# Side-chain swaps in a minibinder against a rhodanese domain protein

The target is a rhodanese domain-containing protein from Flavobacteriales.

Target sequence: MGNKLGLTIALGVGLFFTSCQTNQVEQVITVDEIQQIIVSLNNVDLVDLSDRSNILIDVRTPEEYAEGHVPGAINLNVKDDNFSKNVAELDSTKNYYIYCRSGVRAKSAEAIMLENNLKSVHTFQDGMLTYKGQIEK

Starting binder: SEEARREAIKELARALIEFLKEVKELRKIDPALAEEKIRKAMFDFWVEVSPLVKQGDEEAKELLKEFAREILKLR

Structure prediction before any mutation:
Amino acid sequence: MGNKLGLTIALGVGLFFTSCQTNQVEQVITVDEIQQIIVSLNNVDLVDLSDRSNILIDVRTPEEYAEGHVPGAINLNVKDDNFSKNVAELDSTKNYYIYCRSGVRAKSAEAIMLENNLKSVHTFQDGMLTYKGQIEK
Amino acid sequence: SEEARREAIKELARALIEFLKEVKELRKIDPALAEEKIRKAMFDFWVEVSPLVKQGDEEAKELLKEFAREILKLR
């Protein structure tokens, strides 16, 4: 349940394969490109929302949210003039998972959240446009 | 300690990478289970390891590159 403790997995076996790592320079992959490969809102079911320290935020407009959103998400519109103020009131000890329609607004929201000293912010690279999971109204 | 927490996260990253190298055998036996475990590995890496990368940890950056290469081999 607590993947953040890291102590529950005794992975003391550090297998080092020296020959495979030295010859893999054919493709230069930036850190940003690698991060874009990893994360889709279609994996949101892996966020344990029964853990009160995990908060799912839909940063779309209230109208978009009312038409359908990921179950358990709260709405905090990034385009609201008060967004930065609302972010400043968030509990900085929690883990935030944020999404929008396509990922663009969510990256803007992430920047503001990090500026407001939220340290655990996880931004889905896509959003409701390609989401195929359960919908709540 | 913070240093111990960072090293534990990097050990998790290495374990996730080793899992991806081996998952092809599971795919032959039970493809649905393999895909579920790949999805979980990607999520765990994102949640646990990506913050170290954003903080500029050079070893974490190299681990991310290695992880991504293994994911690409599975496609």

All structures and binding changes here are computed, not measured, and reflect how a structure prediction model rates each variant's interface.

## Mutant 1

The binder's serine 50 goes to glutamate, lysine 61 to arginine and arginine 75 to glutamine. Ser50 grazes target Gln35, Arg75 grazes target Ile37, and Lys61 has no stable partner.

This is a better predicted binder and becomes the reference. Of the new residues, only Glu50 reaches the target, brushing Ile38. The binder repositions, setting Phe43 against target Tyr97 and Val47 against target His122, while Phe67 leaves target Ile38. That repacking may matter more than the new side chains' own contacts.

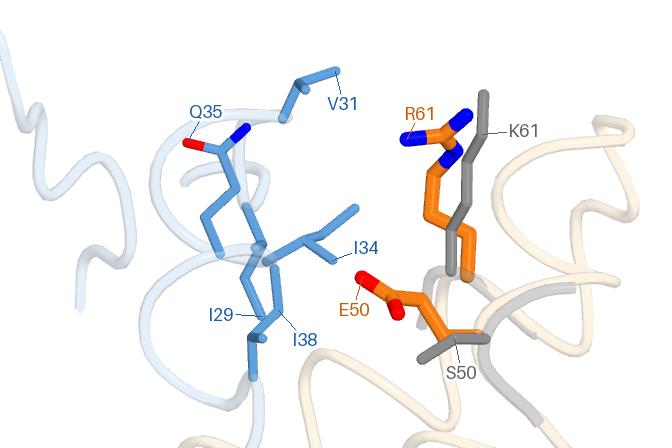
Binder swaps Ser50 to Glu and Lys61 to Arg near target Gln35 and Ile38, with old side chains gray, new ones orange and target residues blue. Throughout, dashed lines are the polar contacts of just the one model drawn; the text counts only contacts that most of the models share.

## Mutant 2

Binder valine 47, which rests on target His122, and leucine 72, which has no lasting contact, both become methionine.

The modelled interaction gets much weaker, and the reference stands. No reliable binding geometry emerges. The longer side chains may fit this particular arrangement poorly, but there are no contacts to show why.

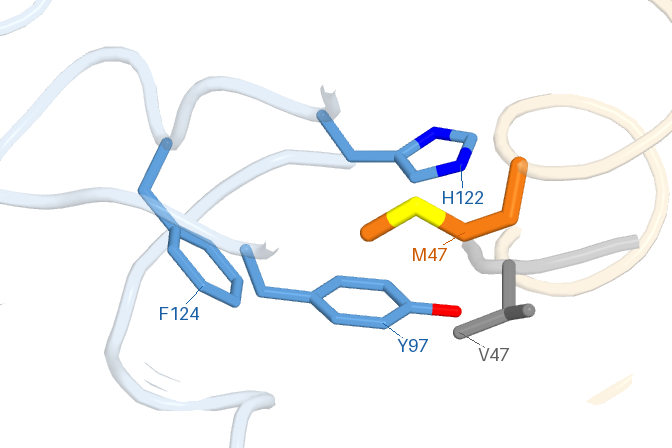
Binder Val47 to Met, with target Tyr97, His122 and Phe124.

## Mutant 3

The swaps are valine 47 to asparagine, glutamate 50 to aspartate, arginine 61 to lysine and alanine 68 to isoleucine. Val47 lies against target His122, Glu50 and Ala68 skim target Ile38 and Ile29 respectively, and Arg61 is free.

The combination is expected to hurt badly and is dropped. The model cannot place the binder with confidence. Polar asparagine may spoil a nonpolar contact, or isoleucine may crowd the interface.

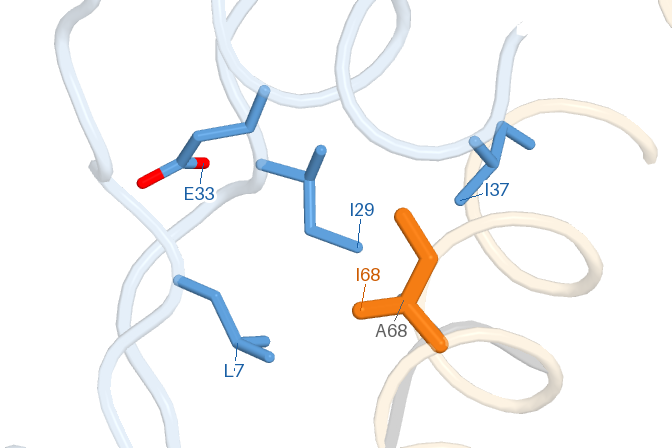
Binder Ala68 to Ile, overlaid on the earlier pose, near target Ile29 and Ile37.

## Mutant 4

Here methionine 42 goes to phenylalanine, phenylalanine 43 to tyrosine, glutamate 50 to aspartate and arginine 61 to lysine. Phe43 nestles among target Leu46, Val47 and Tyr97. Met42 brushes target Ile37 and Val39, Glu50 brushes target Ile38, and Arg61 has no partner.

This is a far poorer predicted binder, so the reference is unchanged. Its placement is uncertain. Burying a hydroxyl at 43 or a rigid ring at 42 could be costly, though neither is tested alone.

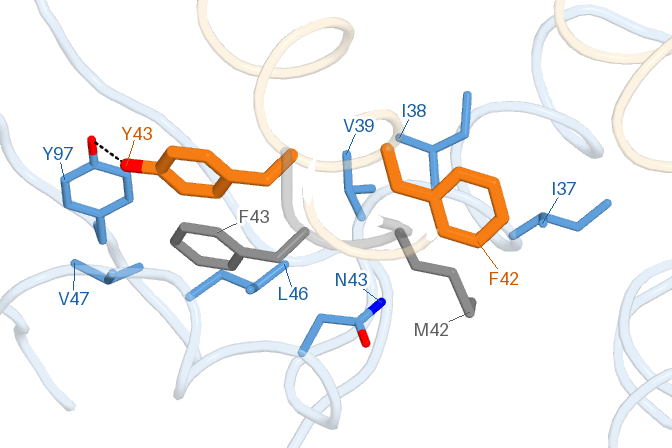
Binder Phe43 to Tyr and Met42 to Phe, with target Ile38, Leu46, Val47 and Tyr97.

## Mutant 5

Binder glutamate 36, with no steady contact, becomes phenylalanine, and lysine 65, which leans on target Ile29, becomes leucine.

The pair is expected to enhance affinity and is carried forward. In a shifted pose, Phe36 covers target Leu46 and Leu65 lightly touches target Ile34. Nonpolar side chains probably suit these greasy neighbors better than charged ones.

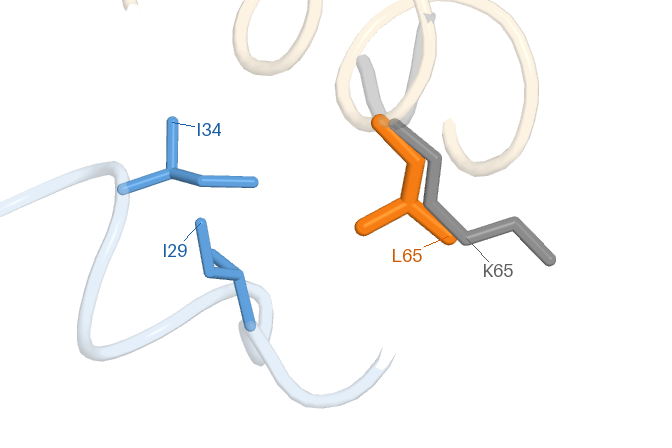
Binder Lys65 to Leu near target Ile29 and Ile34, with the old binder overlaid on the new pose.

## Mutant 6

The swaps are valine 47 to leucine and valine 53 to isoleucine. Val47 touches target His122, while Val53 has no regular partner.

The modelled interaction gets stronger, making this the reference. Leu47 keeps His122, and Ile53 just reaches target Val31. As the binder shifts, its Lys40 hydrogen-bonds to the backbone of target Leu46 and its Phe43 gains target Ile38, although its Trp46 leaves target Tyr97, His122 and Phe124. The slightly larger side chains may favor this new seating.

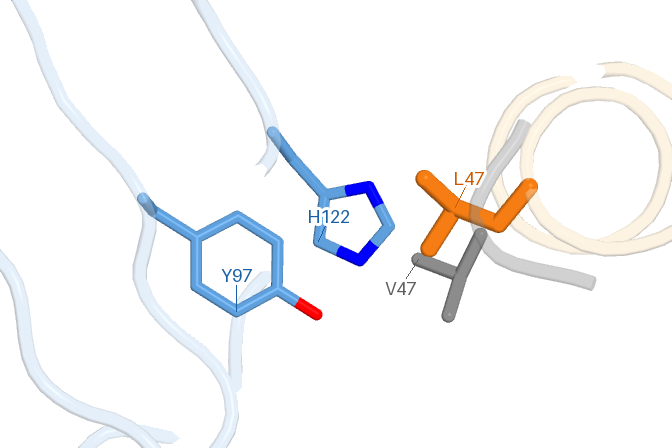
Binder Val47 to Leu, with target Tyr97 and His122.

## Mutant 7

Isoleucine 17 goes to glutamate, leucine 47 to methionine, glutamate 66 to arginine and leucine 72 to methionine. Leu47 contacts target His122 and Leu72 contacts target Phe17, while the other two make no steady contact.

This mutant is expected to be a stronger binder and takes over as the reference. Met47 spans target Tyr97 and His122, and Met72 adds target Gln27 and Ile29. Glu17 and Arg66 stay free. Methionine's flexible reach plausibly helps, but the same methionines fared badly in mutant 2, so any benefit seems to depend on the surrounding sequence and pose.

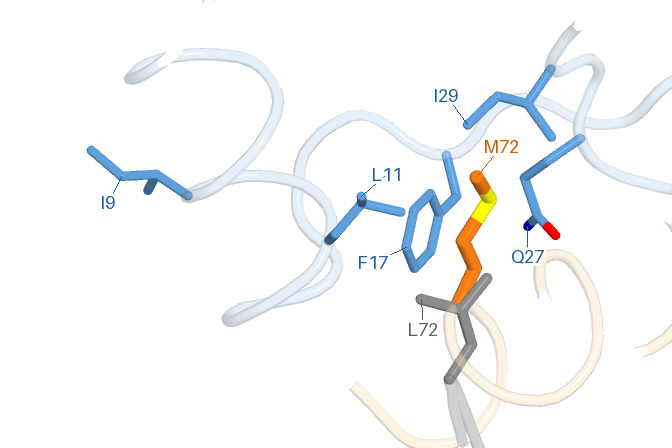
Binder Leu72 to Met, with target Phe17, Gln27 and Ile29.

## Mutant 8

Phenylalanine 43 becomes histidine and alanine 68 becomes leucine. Phe43 is surrounded by target Ile38, Asn43, Leu46 and Val47, and Ala68 sits against target Ile34.

These swaps are expected to reduce affinity sharply and are discarded. No dependable pose is found. Histidine may be too polar for this pocket, and leucine, like isoleucine earlier, may be too bulky at 68.

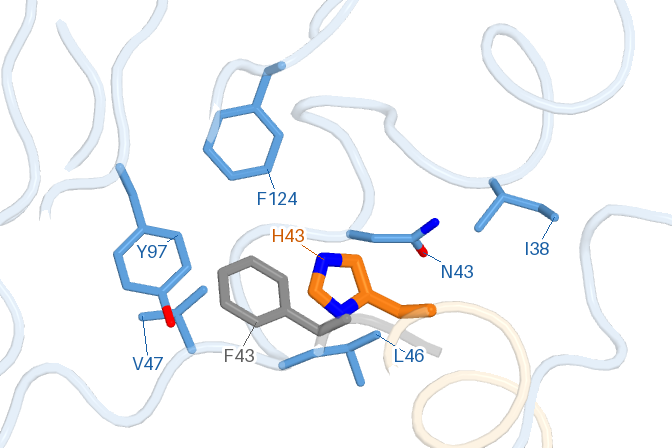
Binder Phe43 to His, with target Ile38, Asn43, Leu46 and Val47.

## Mutant 9

The binder's leucine 16 goes to alanine and glutamate 48 to aspartate. Neither holds a contact with the target.

The changes are expected to help and join the reference. The pose moves, but neither new residue engages the target, so the contacts leave the gain unexplained.

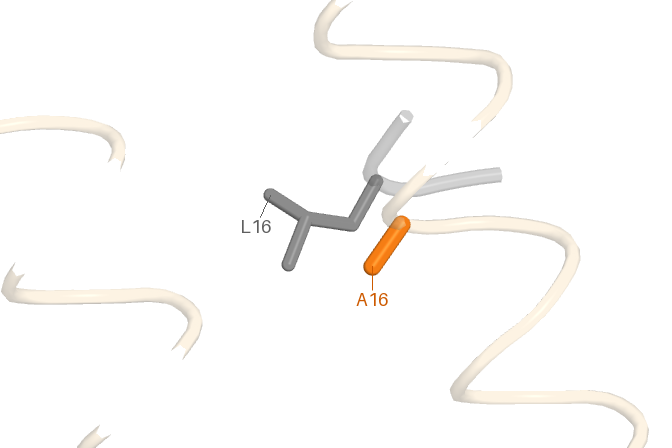
Binder Leu16 to Ala, with no target residue close enough to draw.

## Mutant 10

The swaps are arginine 39 to tyrosine and methionine 72 to isoleucine. Arg39 forms a salt bridge with target Asp45, hydrogen-bonds to target Asn43 and lies along target Leu46. Met72 now lacks a stable partner.

This mutant is expected to be a weaker binder, and the reference stays. In the altered pose, Tyr39 keeps Asn43 and Leu46 and adds target Ile9, Val13, Ile37 and Ile38, while Ile72 meets target Phe17, Gln21 and Ile29. However, the salt bridge disappears and binder Trp46 loses Ile38. The added contacts apparently cannot repay those losses.

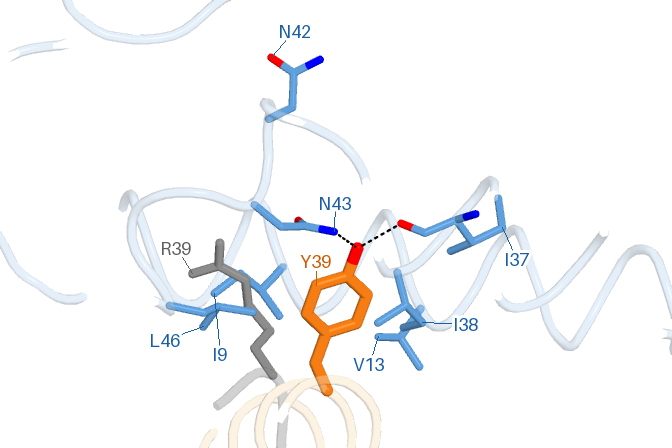
Binder Arg39 to Tyr, with target Ile9, Val13, Ile38, Asn43 and Leu46.

## Mutant 11

Glutamate 35 goes to methionine and methionine 42 to arginine. Glu35 has no steady contact, and Met42 presses on target Ile38.

Predicted affinity falls steeply, so neither swap is kept. The binder shifts, with Met35 still free and Arg42 still on Ile38. A charge against this hydrophobic side chain is the likelier culprit.

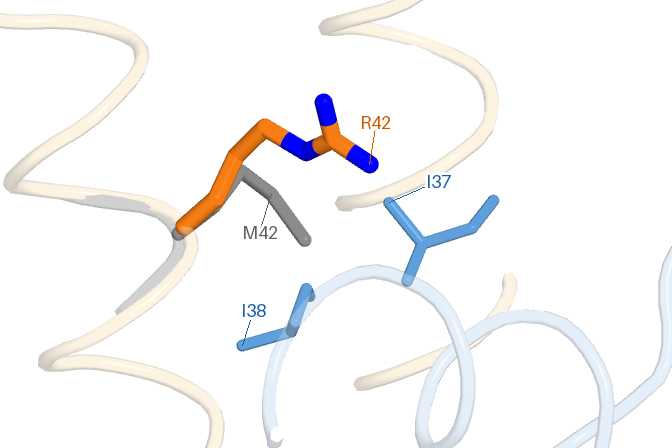
Binder Met42 to Arg near target Ile37 and Ile38, with the old binder overlaid on the new pose.

## Mutant 12

Phenylalanine 36 becomes tyrosine, arginine 39 glutamine, glutamate 50 aspartate and glutamine 75 tyrosine. Phe36 and Arg39 share target Leu46, and Arg39 also bonds to target Asn43 and Asp45. Glu50 sits near the like-charged target Glu110, and Gln75 is free.

The modelled interaction gets far weaker, leaving the reference in place. No convincing pose remains. Neutral glutamine cannot form the salt bridge, which may explain the drop, though Asp50 also appears in two earlier steep losses.

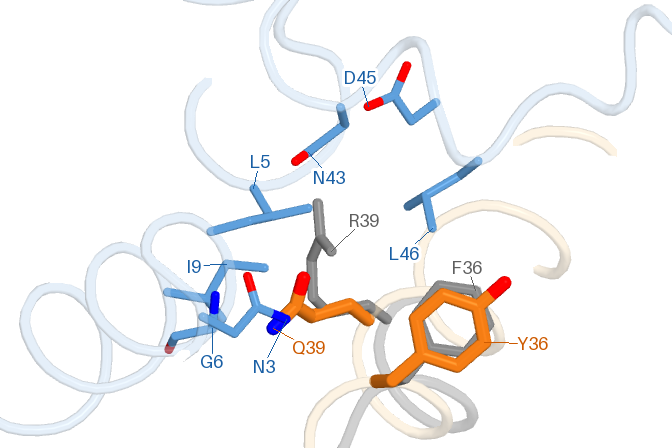
Binder Arg39 to Gln and Phe36 to Tyr, with target Asn43, Asp45 and Leu46.

## Mutant 13

The swaps are alanine 8 to leucine, alanine 32 to lysine and proline 51 to aspartate. None of the old residues steadily touches the target.

Predicted binding is essentially unchanged, and the reference is retained. Only Asp51 reaches the target, grazing Lys119, while a shift takes binder Trp46 off target Ile34 and Ile38. These positions are probably too peripheral to add much.

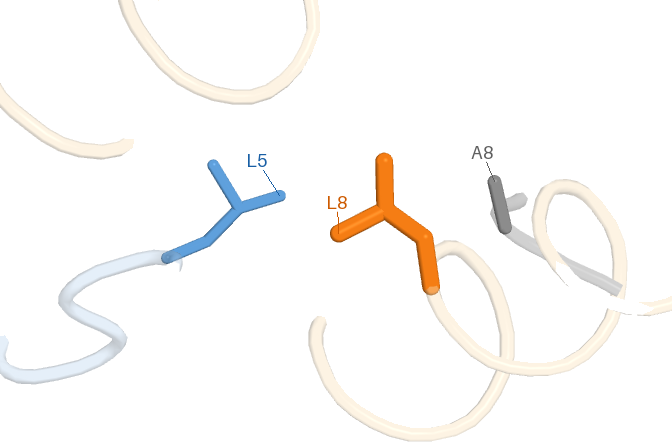
Binder Ala8 to Leu, with target Leu5.

## Mutant 14

Phenylalanine 36, which rests on target Leu46, goes to tyrosine, and glutamine 75, which has no partner, goes to phenylalanine.

The result is a better predicted binder and the new reference. The pose adjusts, with Tyr36 still on Leu46 and Phe75 against target Ala10. The added nonpolar contact at the binder's tail may supply the gain. Tyr36 is tolerated here, so it is unlikely to explain mutant 12 by itself.

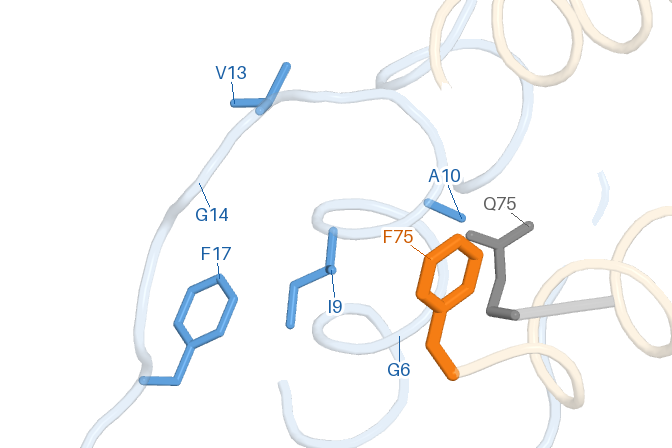
Binder Gln75 to Phe, with target Ala10, Val13 and Phe17.

## Mutant 15

Methionine 42 becomes threonine and phenylalanine 43 becomes histidine. Met42 touches target Leu11 and Ile38, and Phe43 sits among target Ile38, Asn43, Leu46, Val47 and Tyr97.

The pair is expected to hurt severely and is set aside. The model finds no trustworthy placement. Smaller, more polar side chains probably leave this hydrophobic patch poorly filled.

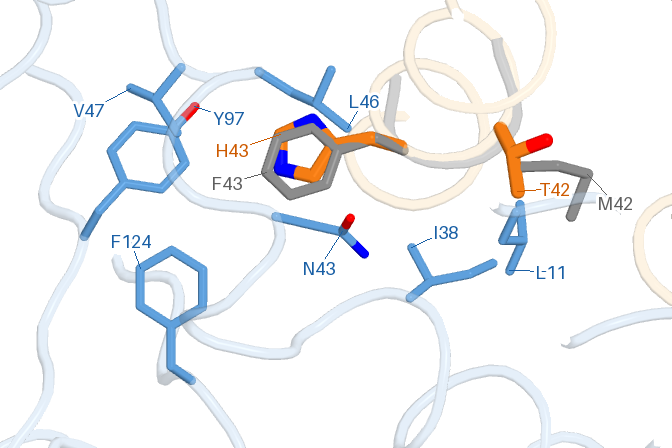
Binder Phe43 to His and Met42 to Thr, overlaid on the earlier pose, with target Leu11, Ile38 and Leu46.

## Mutant 16

Tyrosine 36 goes to glutamate, methionine 42 to threonine, phenylalanine 43 to histidine and methionine 72 to leucine. Tyr36 touches target Leu46, Met72 touches target Leu7, and Met42 and Phe43 cover the patch around target Ile38.

This is expected to be a much weaker binder, and the reference holds. Again the pose is unresolved. The swaps at 42 and 43 sufficed for a large loss in mutant 15, so little can be inferred about the others.

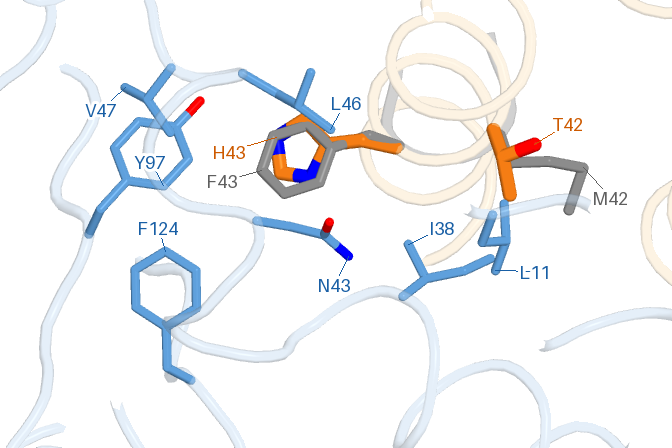
Binder Phe43 to His and Met42 to Thr, overlaid on the earlier pose, with target Ile38, Val47 and Tyr97.

## The best design

Mutant 14, which accumulates the swaps of mutants 1, 5, 6, 7 and 9, is the best overall. It is a far better predicted binder than the start, with a confidently modelled interface.

Final binder: SEEARREAIKELARAAEEFLKEVKELRKIDPALAEYKIRKAMFDFWMDVEPLIKQGDEEARELLLRFAREIMKLF

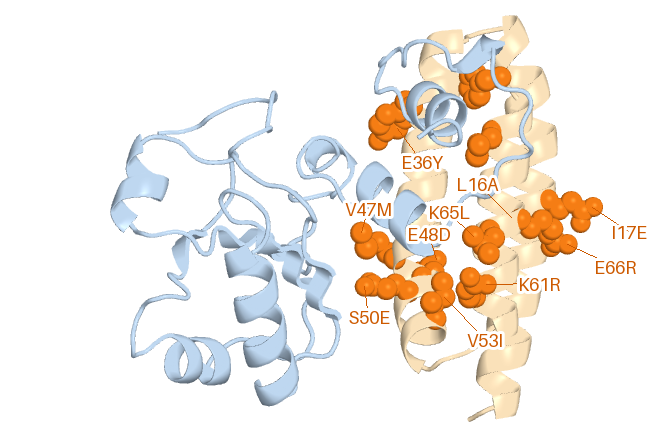
The final complex, with the target pale blue, the binder pale orange and side chains that differ from the start as orange spheres.

## What the target wants

The predictions favor a hydrophobic center on the binder's second helix. Met42, Phe43 and Trp46 gather around target Ile38, with Phe43 extending to target Leu46, Val47 and Tyr97. An aromatic ring at 36 covers target Leu46, and methionine at 47, in the right context, reaches target Tyr97 and His122.

Positive side chains flank this center. Binder Arg39 pairs with target Asp45, Lys54 pairs with target Glu110, and Lys40 bonds to the backbone of target Leu46. From the third helix and tail, the predictions favor nonpolar contacts: Leu64, Leu65 and a small Ala68 along target Thr30, Val31 and Ile34, with Met72 and Phe75 on target Leu7 and Ala10.

They disfavor replacing Met42, Phe43 or Arg39, enlarging Ala68, and placing asparagine at 47 or aspartate at 50. Each of these changes came with other swaps, so the individual warnings remain inferences.